# A nanobody against a YCII-related domain protein from Mucor

The starting design was a nanobody (VHH) set against a helical face and the neighbouring strand of its target, a YCII-related domain-containing protein from Mucor. All structures and binding outcomes described here were computed rather than measured.

Target sequence: MTDKHHFMVVLHDYTDSGALDRRLSVRDKHLQGALKAESEGNLLVGGAILDNHESSKMKGSVLLLAAKSIEEIDDMIIQDPYYKAKVWEKWEVYPIKW

Starting nanobody, numbered sequentially rather than by an antibody scheme: DVQLVESGGGLVQPGGSLRLSCAASESISKIRVMAWYRQGPGEQRELVAVITATGRTNYADSVKGRFTISRDNAKNMVYLLMSNLRPEDTAVYYCNRLNGEPWGQGTQVTVSS

Co-folded model of the target and the binder:
Amino acid sequence: MTDKHHFMVVLHDYTDSGALDRRLSVRDKHLQGALKAESEGNLLVGGAILDNHESSKMKGSVLLLAAKSIEEIDDMIIQDPYYKAKVWEKWEVYPIKW
Amino acid sequence: DVQLVESGGGLVQPGGSLRLSCAASESISKIRVMAWYRQGPGEQRELVAVITATGRTNYADSVKGRFTISRDNAKNMVYLLMSNLRPEDTAVYYCNRLNGEPWGQGTQVTVSS
Repeated sequence: MTDKHHFMVVLHDYTDSGALDRRLSVRDKHLQGALKAESEGNLLVGGAILDNHESSKMKGSVLLLAAKSIEEIDDMIIQDPYYKAKVWEKWEVYPIKW
Repeated sequence: DVQLVESGGGLVQPGGSLRLSCAASESISKIRVMAWYRQGPGEQRELVAVITATGRTNYADSVKGRFTISRDNAKNMVYLLMSNLRPEDTAVYYCNRLNGEPWGQGTQVTVSS
């Protein structure tokens, strides 16, 4: 039970005019996967990154994850509905202490 | 920086196949995600395929089912097997780490009857 580590992942959406619509169109599928990951103890916190709090237009995601490696995180990301639908363009992974 | 040299492009008829190669100057075993991109005439460079260090892959919808990305860490090579090629696949193809720089010269693929 101690072979997992904590990571913060910052994901950036594509910036084209259609990116937000693609995000909204697959959001339910994405959230189903997030709920499963949360129930398994792999997702601790998840949220949207906004352009600001006034317009609240989503432009990315922040995830706090428990995983064995960065490789597991990369594999998870490219299989996510947000990656498959061209919502997430790129991401950064930060090992963290919780 | 890793130097990347693309090769294997050429002129091919519609329905044909090509295998592109990407030779890296340094070990790619620690590069998390490798990718192929393409840029058609007057177009922006677009992501075509990605492969993670464990071999998981993802493809643009326009090439899914026709293209296969692979990597051989021992040989420092990344490949793109393209089948059932169409005229709209005509482009300069580039390999890189995902979202990486700098770019190599690429390799031209031309699909024409």

In CDR1, R32 formed a salt bridge with target D74 and lay against I70, while binder V33 met target D74 and W91. In CDR2, T52 and T54 both hydrogen-bonded to target D75, and binder R56 rested on target D75 and I78. Binder V50 and N58 touched target Y83, with N58 also hydrogen-bonding to the backbone of target I78. From CDR3, L98 leaned on W91 in the target's strand.

Each step made one or more substitutions in the parent, the best nanobody up to that point.

## 1. R32Y, T54S and N99L

Together, R32Y, T54S and N99L greatly reduced predicted binding, and the variant could not be placed reliably. Tyrosine could not reproduce the salt bridge from R32 to target D74. Serine kept the hydroxyl that T54 offered to target D75, and N99 had only grazed target E89 and K90. The lost charge was a plausible cause, though not an isolated one, and the parent was kept.

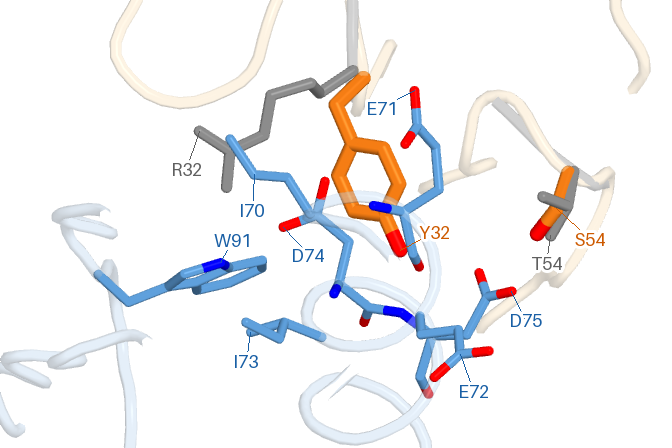
R32Y and T54S laid onto the parent's pose near target I70, E71, D74 and D75, with old side chains gray, new ones orange and target residues blue. These views use one predicted model apiece and draw its polar contacts as dashes; the text follows the consensus of the predictions, so the two can differ.

## 2. N99D

With N99D alone, predicted binding was reduced. The neutral amide had lightly touched target E89 and K90, whereas the aspartate variant had no dependable pose. Its negative charge may have been repelled by E89, despite the adjacent lysine. N99 stayed.

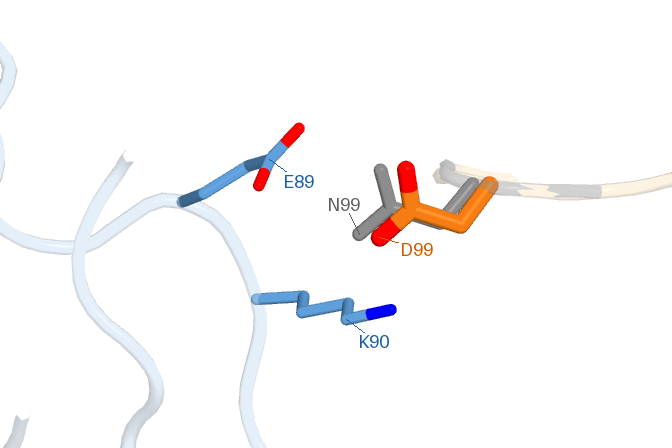
N99D beside target E89 and K90.

## 3. L98F

L98F brought a large predicted loss. Leucine had rested against target W91, and with phenylalanine the nanobody's position became uncertain. A rigid, wholly nonpolar ring may have suited the site poorly, although the contacts did not show why. The substitution was dropped.

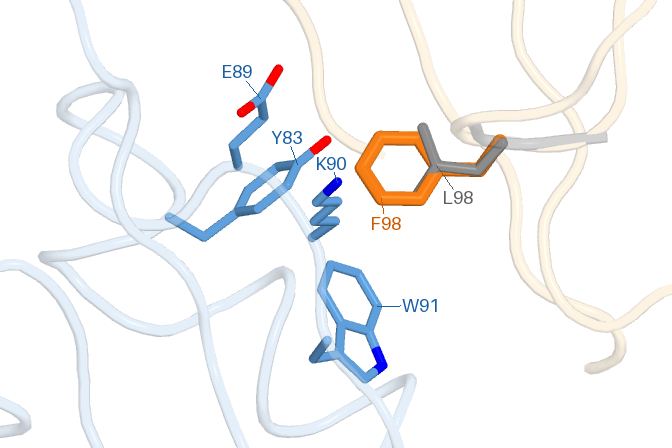
L98F among target Y83, E89, K90 and W91.

## 4. R32E and N99T

Predicted binding was sharply reduced by R32E with N99T. No trustworthy arrangement emerged, but in the parent's geometry glutamate would have faced target D74, probably turning an attraction into a repulsion. The effect of threonine near target E89 and K90 could not be separated from this. Neither substitution was kept.

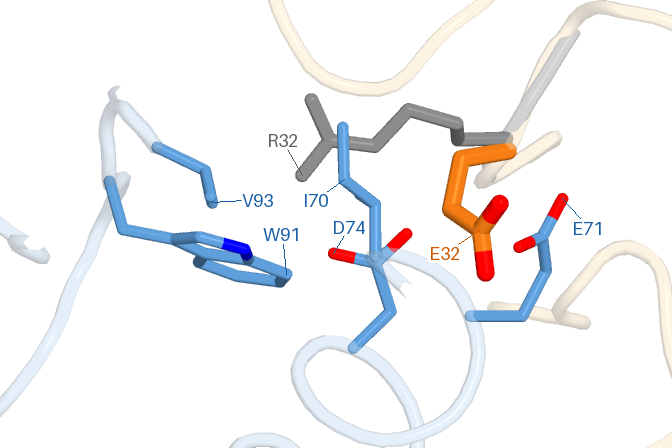
R32E superimposed on the parent's pose, near target I70, E71 and D74.

## 5. A53L

A53L left predicted binding essentially unchanged. Alanine had scarcely reached target E71, and the longer leucine settled against it. Contact between a hydrocarbon and a charged side chain apparently offered little, so the starting design remained the parent.

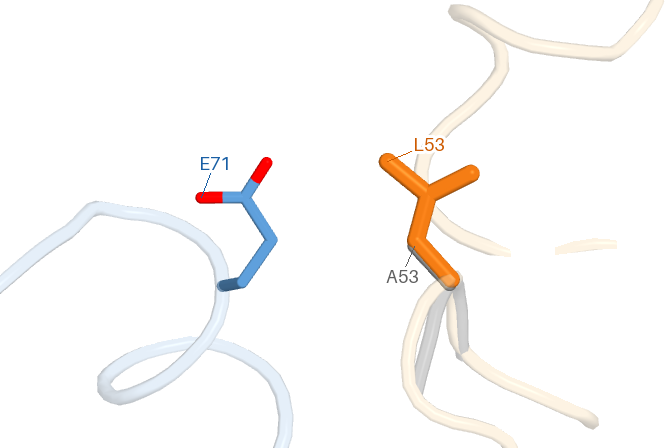
A53L next to target E71.

## 6. R56K and L98Y

The pair R56K and L98Y improved predicted binding. Lysine kept a positive charge against target D75 but gave up arginine's contact with target I78. Tyrosine preserved the contact with target W91, and it also lay against target E89 and hydrogen-bonded to its backbone.

Tyrosine differs from the phenylalanine of step 3 only by a hydroxyl, which suggested that a ring suited this site when it had a polar anchor. R56K was not tested alone, however, so the credit belonged to the pair. Both entered the new parent.

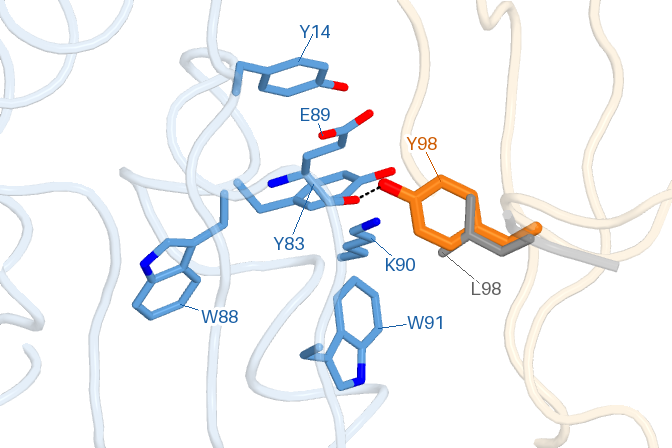
L98Y with target Y83, E89, K90 and W91 around it.

## 7. R32L, V33L and T54N

Combining R32L, V33L and T54N caused a large predicted loss, with no well-defined complex. Leucine at 32 might still have covered target I70 but could not pair with D74. V33 had only brushed target D74 and W91 in this parent, and leucine added bulk there. Asparagine changed the reach of the group that hydrogen-bonded to target D75. Any of these could have contributed, and all were discarded.

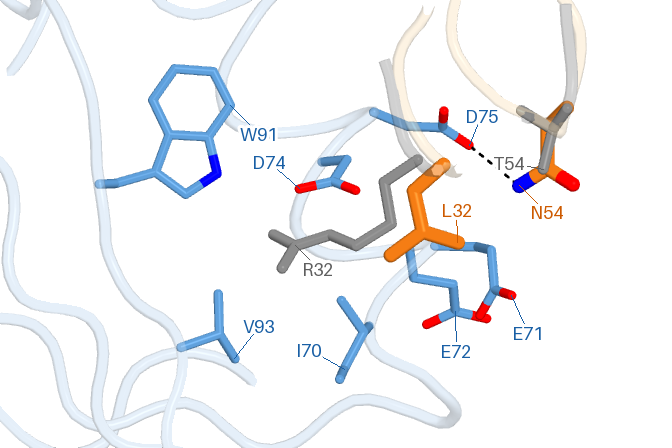
R32L and T54N near target I70, E71, D74 and D75.

## 8. R32Y, T54S and N58S

R32Y, T54S and N58S strongly reduced predicted binding and left the pose unresolved. Besides removing the charge opposite target D74 and a methyl group beside D75, the set shortened binder residue 58. Serine may have been unable to reach both the backbone of target I78 and the Y83 residue, as asparagine had. The parent stood.

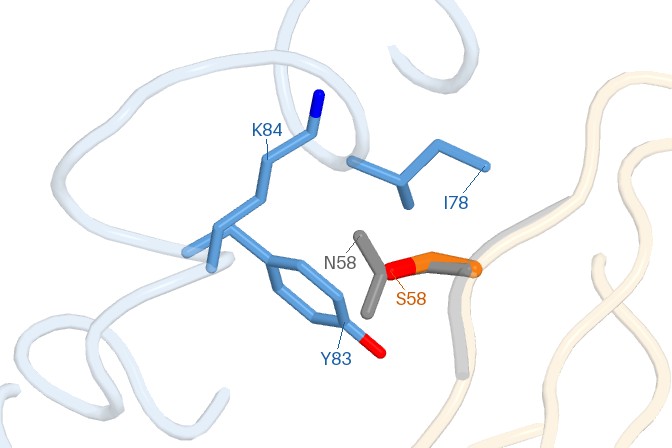
N58S beside target I78, Y83 and K84.

## 9. R32Y

On its own, R32Y produced a large predicted loss. Arginine had lain against target I70 and formed a salt bridge with D74, a double role suited to its long aliphatic stem and charged tip. With tyrosine, no reliable placement was found. The substitution was thus damaging by itself, probably through the lost charge, so steps 1 and 8 said little about its companions. R32 was retained.

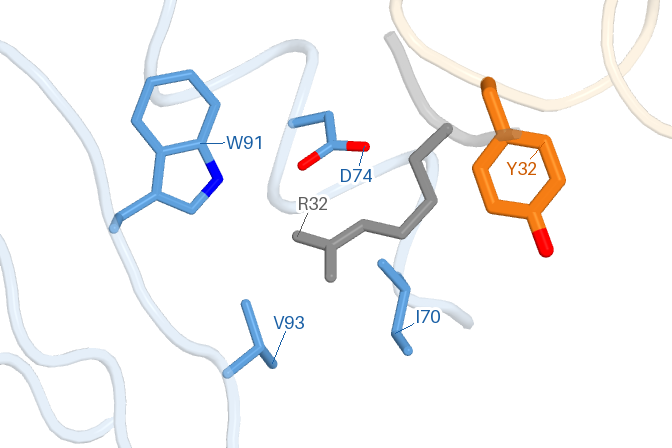
R32Y among target I70, D74, W91 and V93.

## 10. N58T

After N58T, predicted binding was about the same. Asparagine had hydrogen-bonded to the backbone of target I78 and touched Y83, whereas threonine made no persistent contact and the nanobody sat differently. The tie therefore compared two arrangements and did not show that the side chains were equivalent. The parent kept N58.

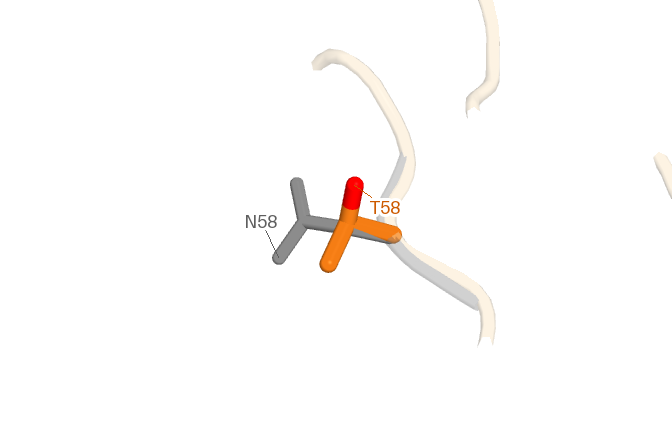
N58T with the parent laid onto the new pose and no target residue near enough to draw.

## 11. V50F, T54K and K56R

V50F, T54K and K56R led to a steep predicted loss, and the variant lacked a credible pose. Phenylalanine may have crowded target Y83, where valine had fitted. Lysine at 54 complemented the charge of target D75, but replaced a short hydrogen-bonding side chain with a long, flexible one. K56R restored a residue that the starting design had accommodated. None was carried forward.

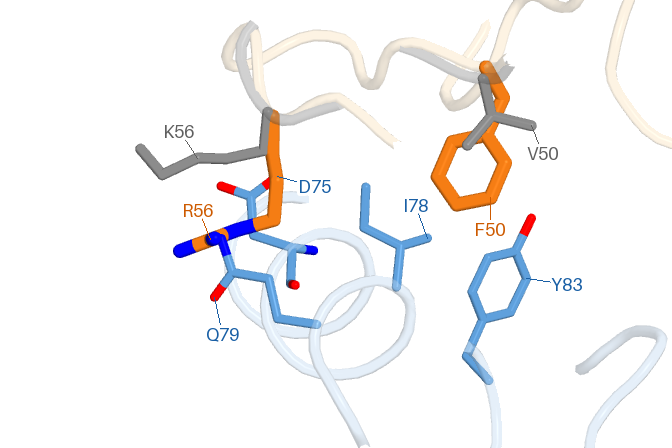
K56R and V50F overlaid on the parent's pose, with target D75, I78, Q79 and Y83.

## 12. R32Q and N99D

With R32Q and N99D, predicted binding was greatly reduced and no clear binding mode remained. Glutamine could donate hydrogen bonds but had no charge to offer target D74. In this parent, N99 hydrogen-bonded to the backbone of target E89, and aspartate would have put a second acid there. Both substitutions probably contributed, in line with steps 2 and 9, and both were dropped.

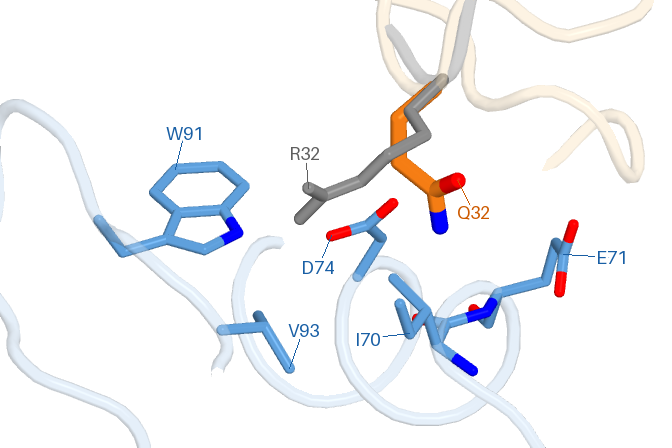
R32Q placed on the parent's pose near target I70, D74 and W91.

## 13. I31S

I31S yielded a predicted gain. Neither isoleucine nor serine at this CDR1 position made lasting contact with the target, and binder N58 even lost its hydrogen bond to the backbone of target I78. The contacts therefore did not explain the result. A small polar residue may have altered how the loop presented the neighbouring R32. This variant became the parent.

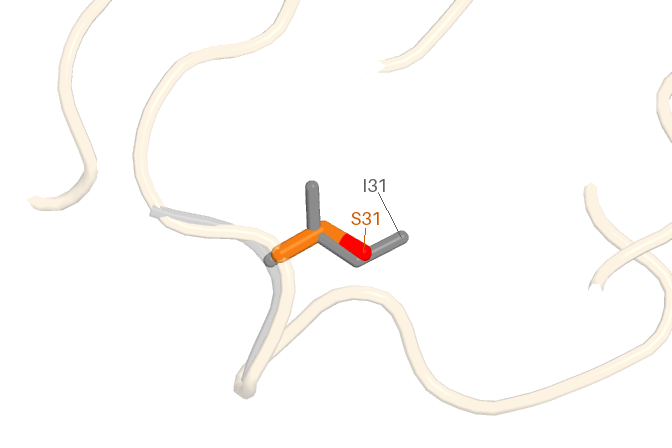
I31S, with no target residue close enough to be shown.

## 14. T52S, N58T and N99L

T52S, N58T and N99L jointly improved predicted binding. Serine at 52 kept the hydrogen bond to target D75 while shedding threonine's packing against D74, D75 and I78. Where N58 had touched only target Y83, threonine also reached K84 and recovered the hydrogen bond to the I78 backbone. Leucine at 99 exchanged a hydrogen bond to the backbone of target E89 for packing along E89 and K90.

Elsewhere, binder V50 gained contact with target I78, and binder Y98 gained a hydrogen bond to target Y83. Since N58T alone had been neutral in an earlier parent, the benefit may have come from a collective adjustment of fit. All three were carried forward.

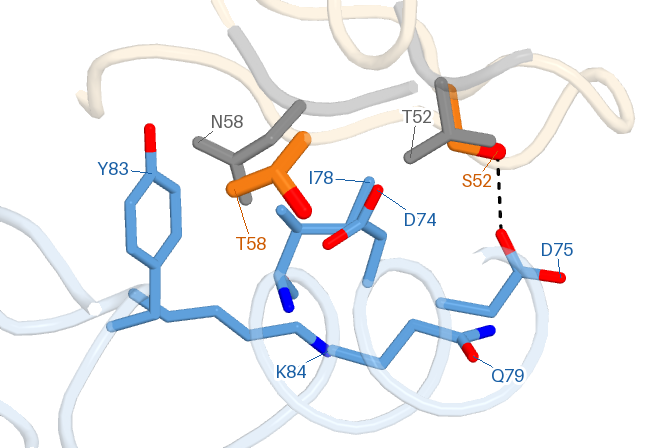
N58T and T52S along target D74, D75, I78, Y83 and K84.

## 15. V33I, V50S and T54D

The set V33I, V50S and T54D reduced predicted binding severely, leaving the nanobody without a settled position. Aspartate at 54 replaced a hydrogen-bond donor to target D75 with a like charge. Serine at 50 removed nonpolar surface that had met target I78 and Y83, and isoleucine enlarged the residue against target D74. The first two seemed the likelier causes, and the parent was retained.

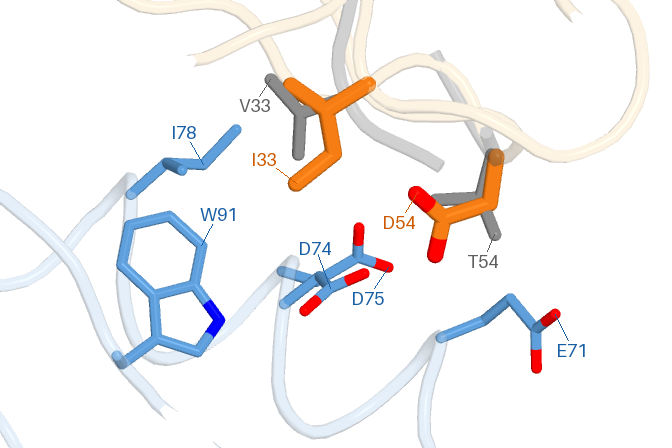
V33I and T54D mapped onto the parent's pose near target E71, D74, D75 and W91.

## 16. R32I, V33I and S52R

R32I, V33I and S52R resulted in a large predicted loss, with no convincing pose. The two isoleucines removed the salt bridge to target D74 and added bulk beside it. Arginine at 52 might have attracted target D75, but was probably too large for a site where serine already reached that residue. The set was rejected.

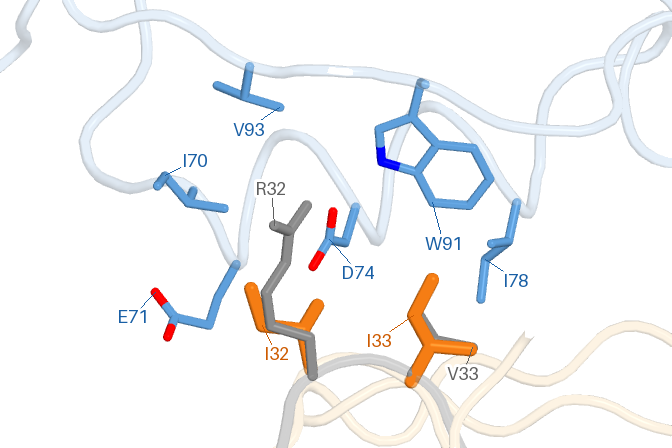
R32I and V33I laid over the parent's pose beside target I70, D74 and W91.

## 17. R32Y, V50Y and K56Q

When R32Y, V50Y and K56Q were combined, predicted binding was much reduced and the complex was poorly defined. R32Y may have sufficed, as in step 9. In addition, tyrosine at 50 demanded more room against target I78 and Y83, and glutamine removed the charge of a lysine that had lain on target D75 and Q79. The parent stayed.

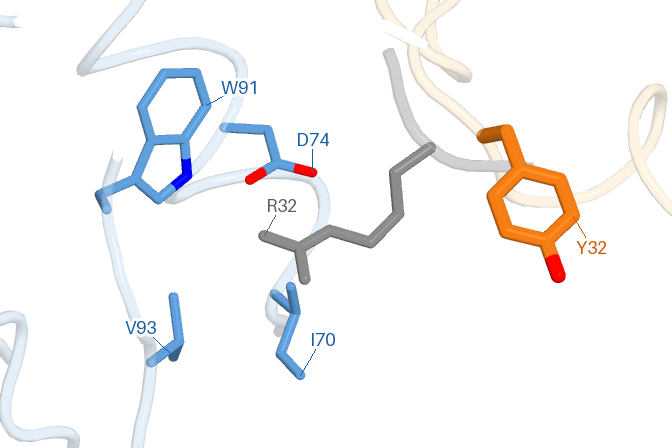
R32Y set onto the parent's pose, with target I70, D74, W91 and V93.

## 18. T57I

T57I reduced predicted binding. Both side chains only skimmed target I78, so the contacts offered no explanation. Threonine's hydroxyl may have helped to organize CDR2 or suited a position open to water. The substitution was not adopted.

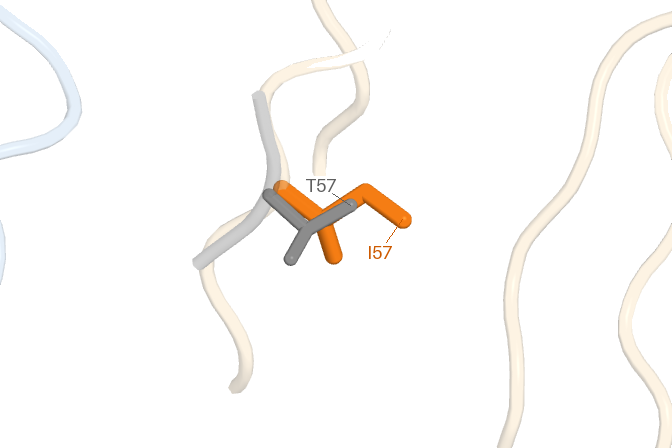
T57I, with no target residue within drawing distance.

## The resulting design and what the target favors

The best design came from step 14 and carried I31S, T52S, R56K, N58T, L98Y and N99L. Its predicted binding was greatly improved over the start, and its interface was modelled with confidence.

Final nanobody: DVQLVESGGGLVQPGGSLRLSCAASESISKSRVMAWYRQGPGEQRELVAVISATGKTTYADSVKGRFTISRDNAKNMVYLLMSNLRPEDTAVYYCNRYLGEPWGQGTQVTVSS

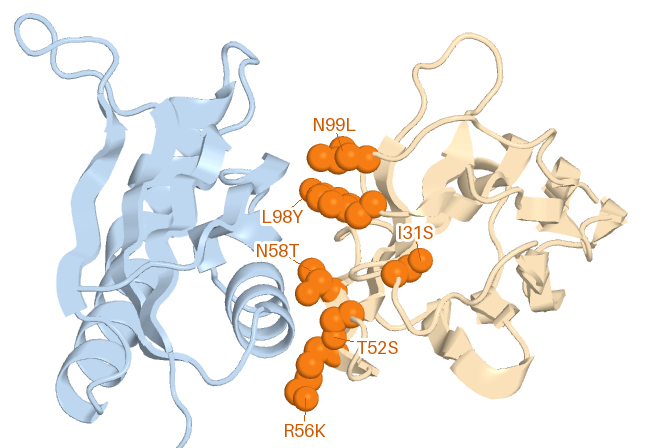
The whole final complex, with the target pale blue, the nanobody pale orange and the side chains that differ from the start as orange spheres.

The predictions favored a binder that met the target's acidic helix with positive charges and short hydrogen-bond donors. Binder R32 paired with target D74 and covered I70, with V33 supplying a small nonpolar contact alongside. Every variant lacking that arginine suffered a large predicted loss, although only R32Y was tested alone. Target D75 was served by hydroxyls at binder positions 52 and 54 and a lysine at 56.

Around target I78 and Y83, the favored design used compact side chains: valine at 50 for nonpolar contact and threonine at 58, which hydrogen-bonded to the target backbone. Binder Y98 spanned helix and strand, touching target W91 and hydrogen-bonding to Y83 and the E89 backbone, while an uncharged L99 lay along target E89 and K90. Away from steady contact, serine was preferred to isoleucine at binder position 31, as was threonine at 57.

The predictions argued against replacing R32, putting phenylalanine at 98 or putting aspartate at 99. With less certainty, because these substitutions came only in groups, they also disfavored charged residues at 52 or 54, and either an aromatic ring or serine at 50.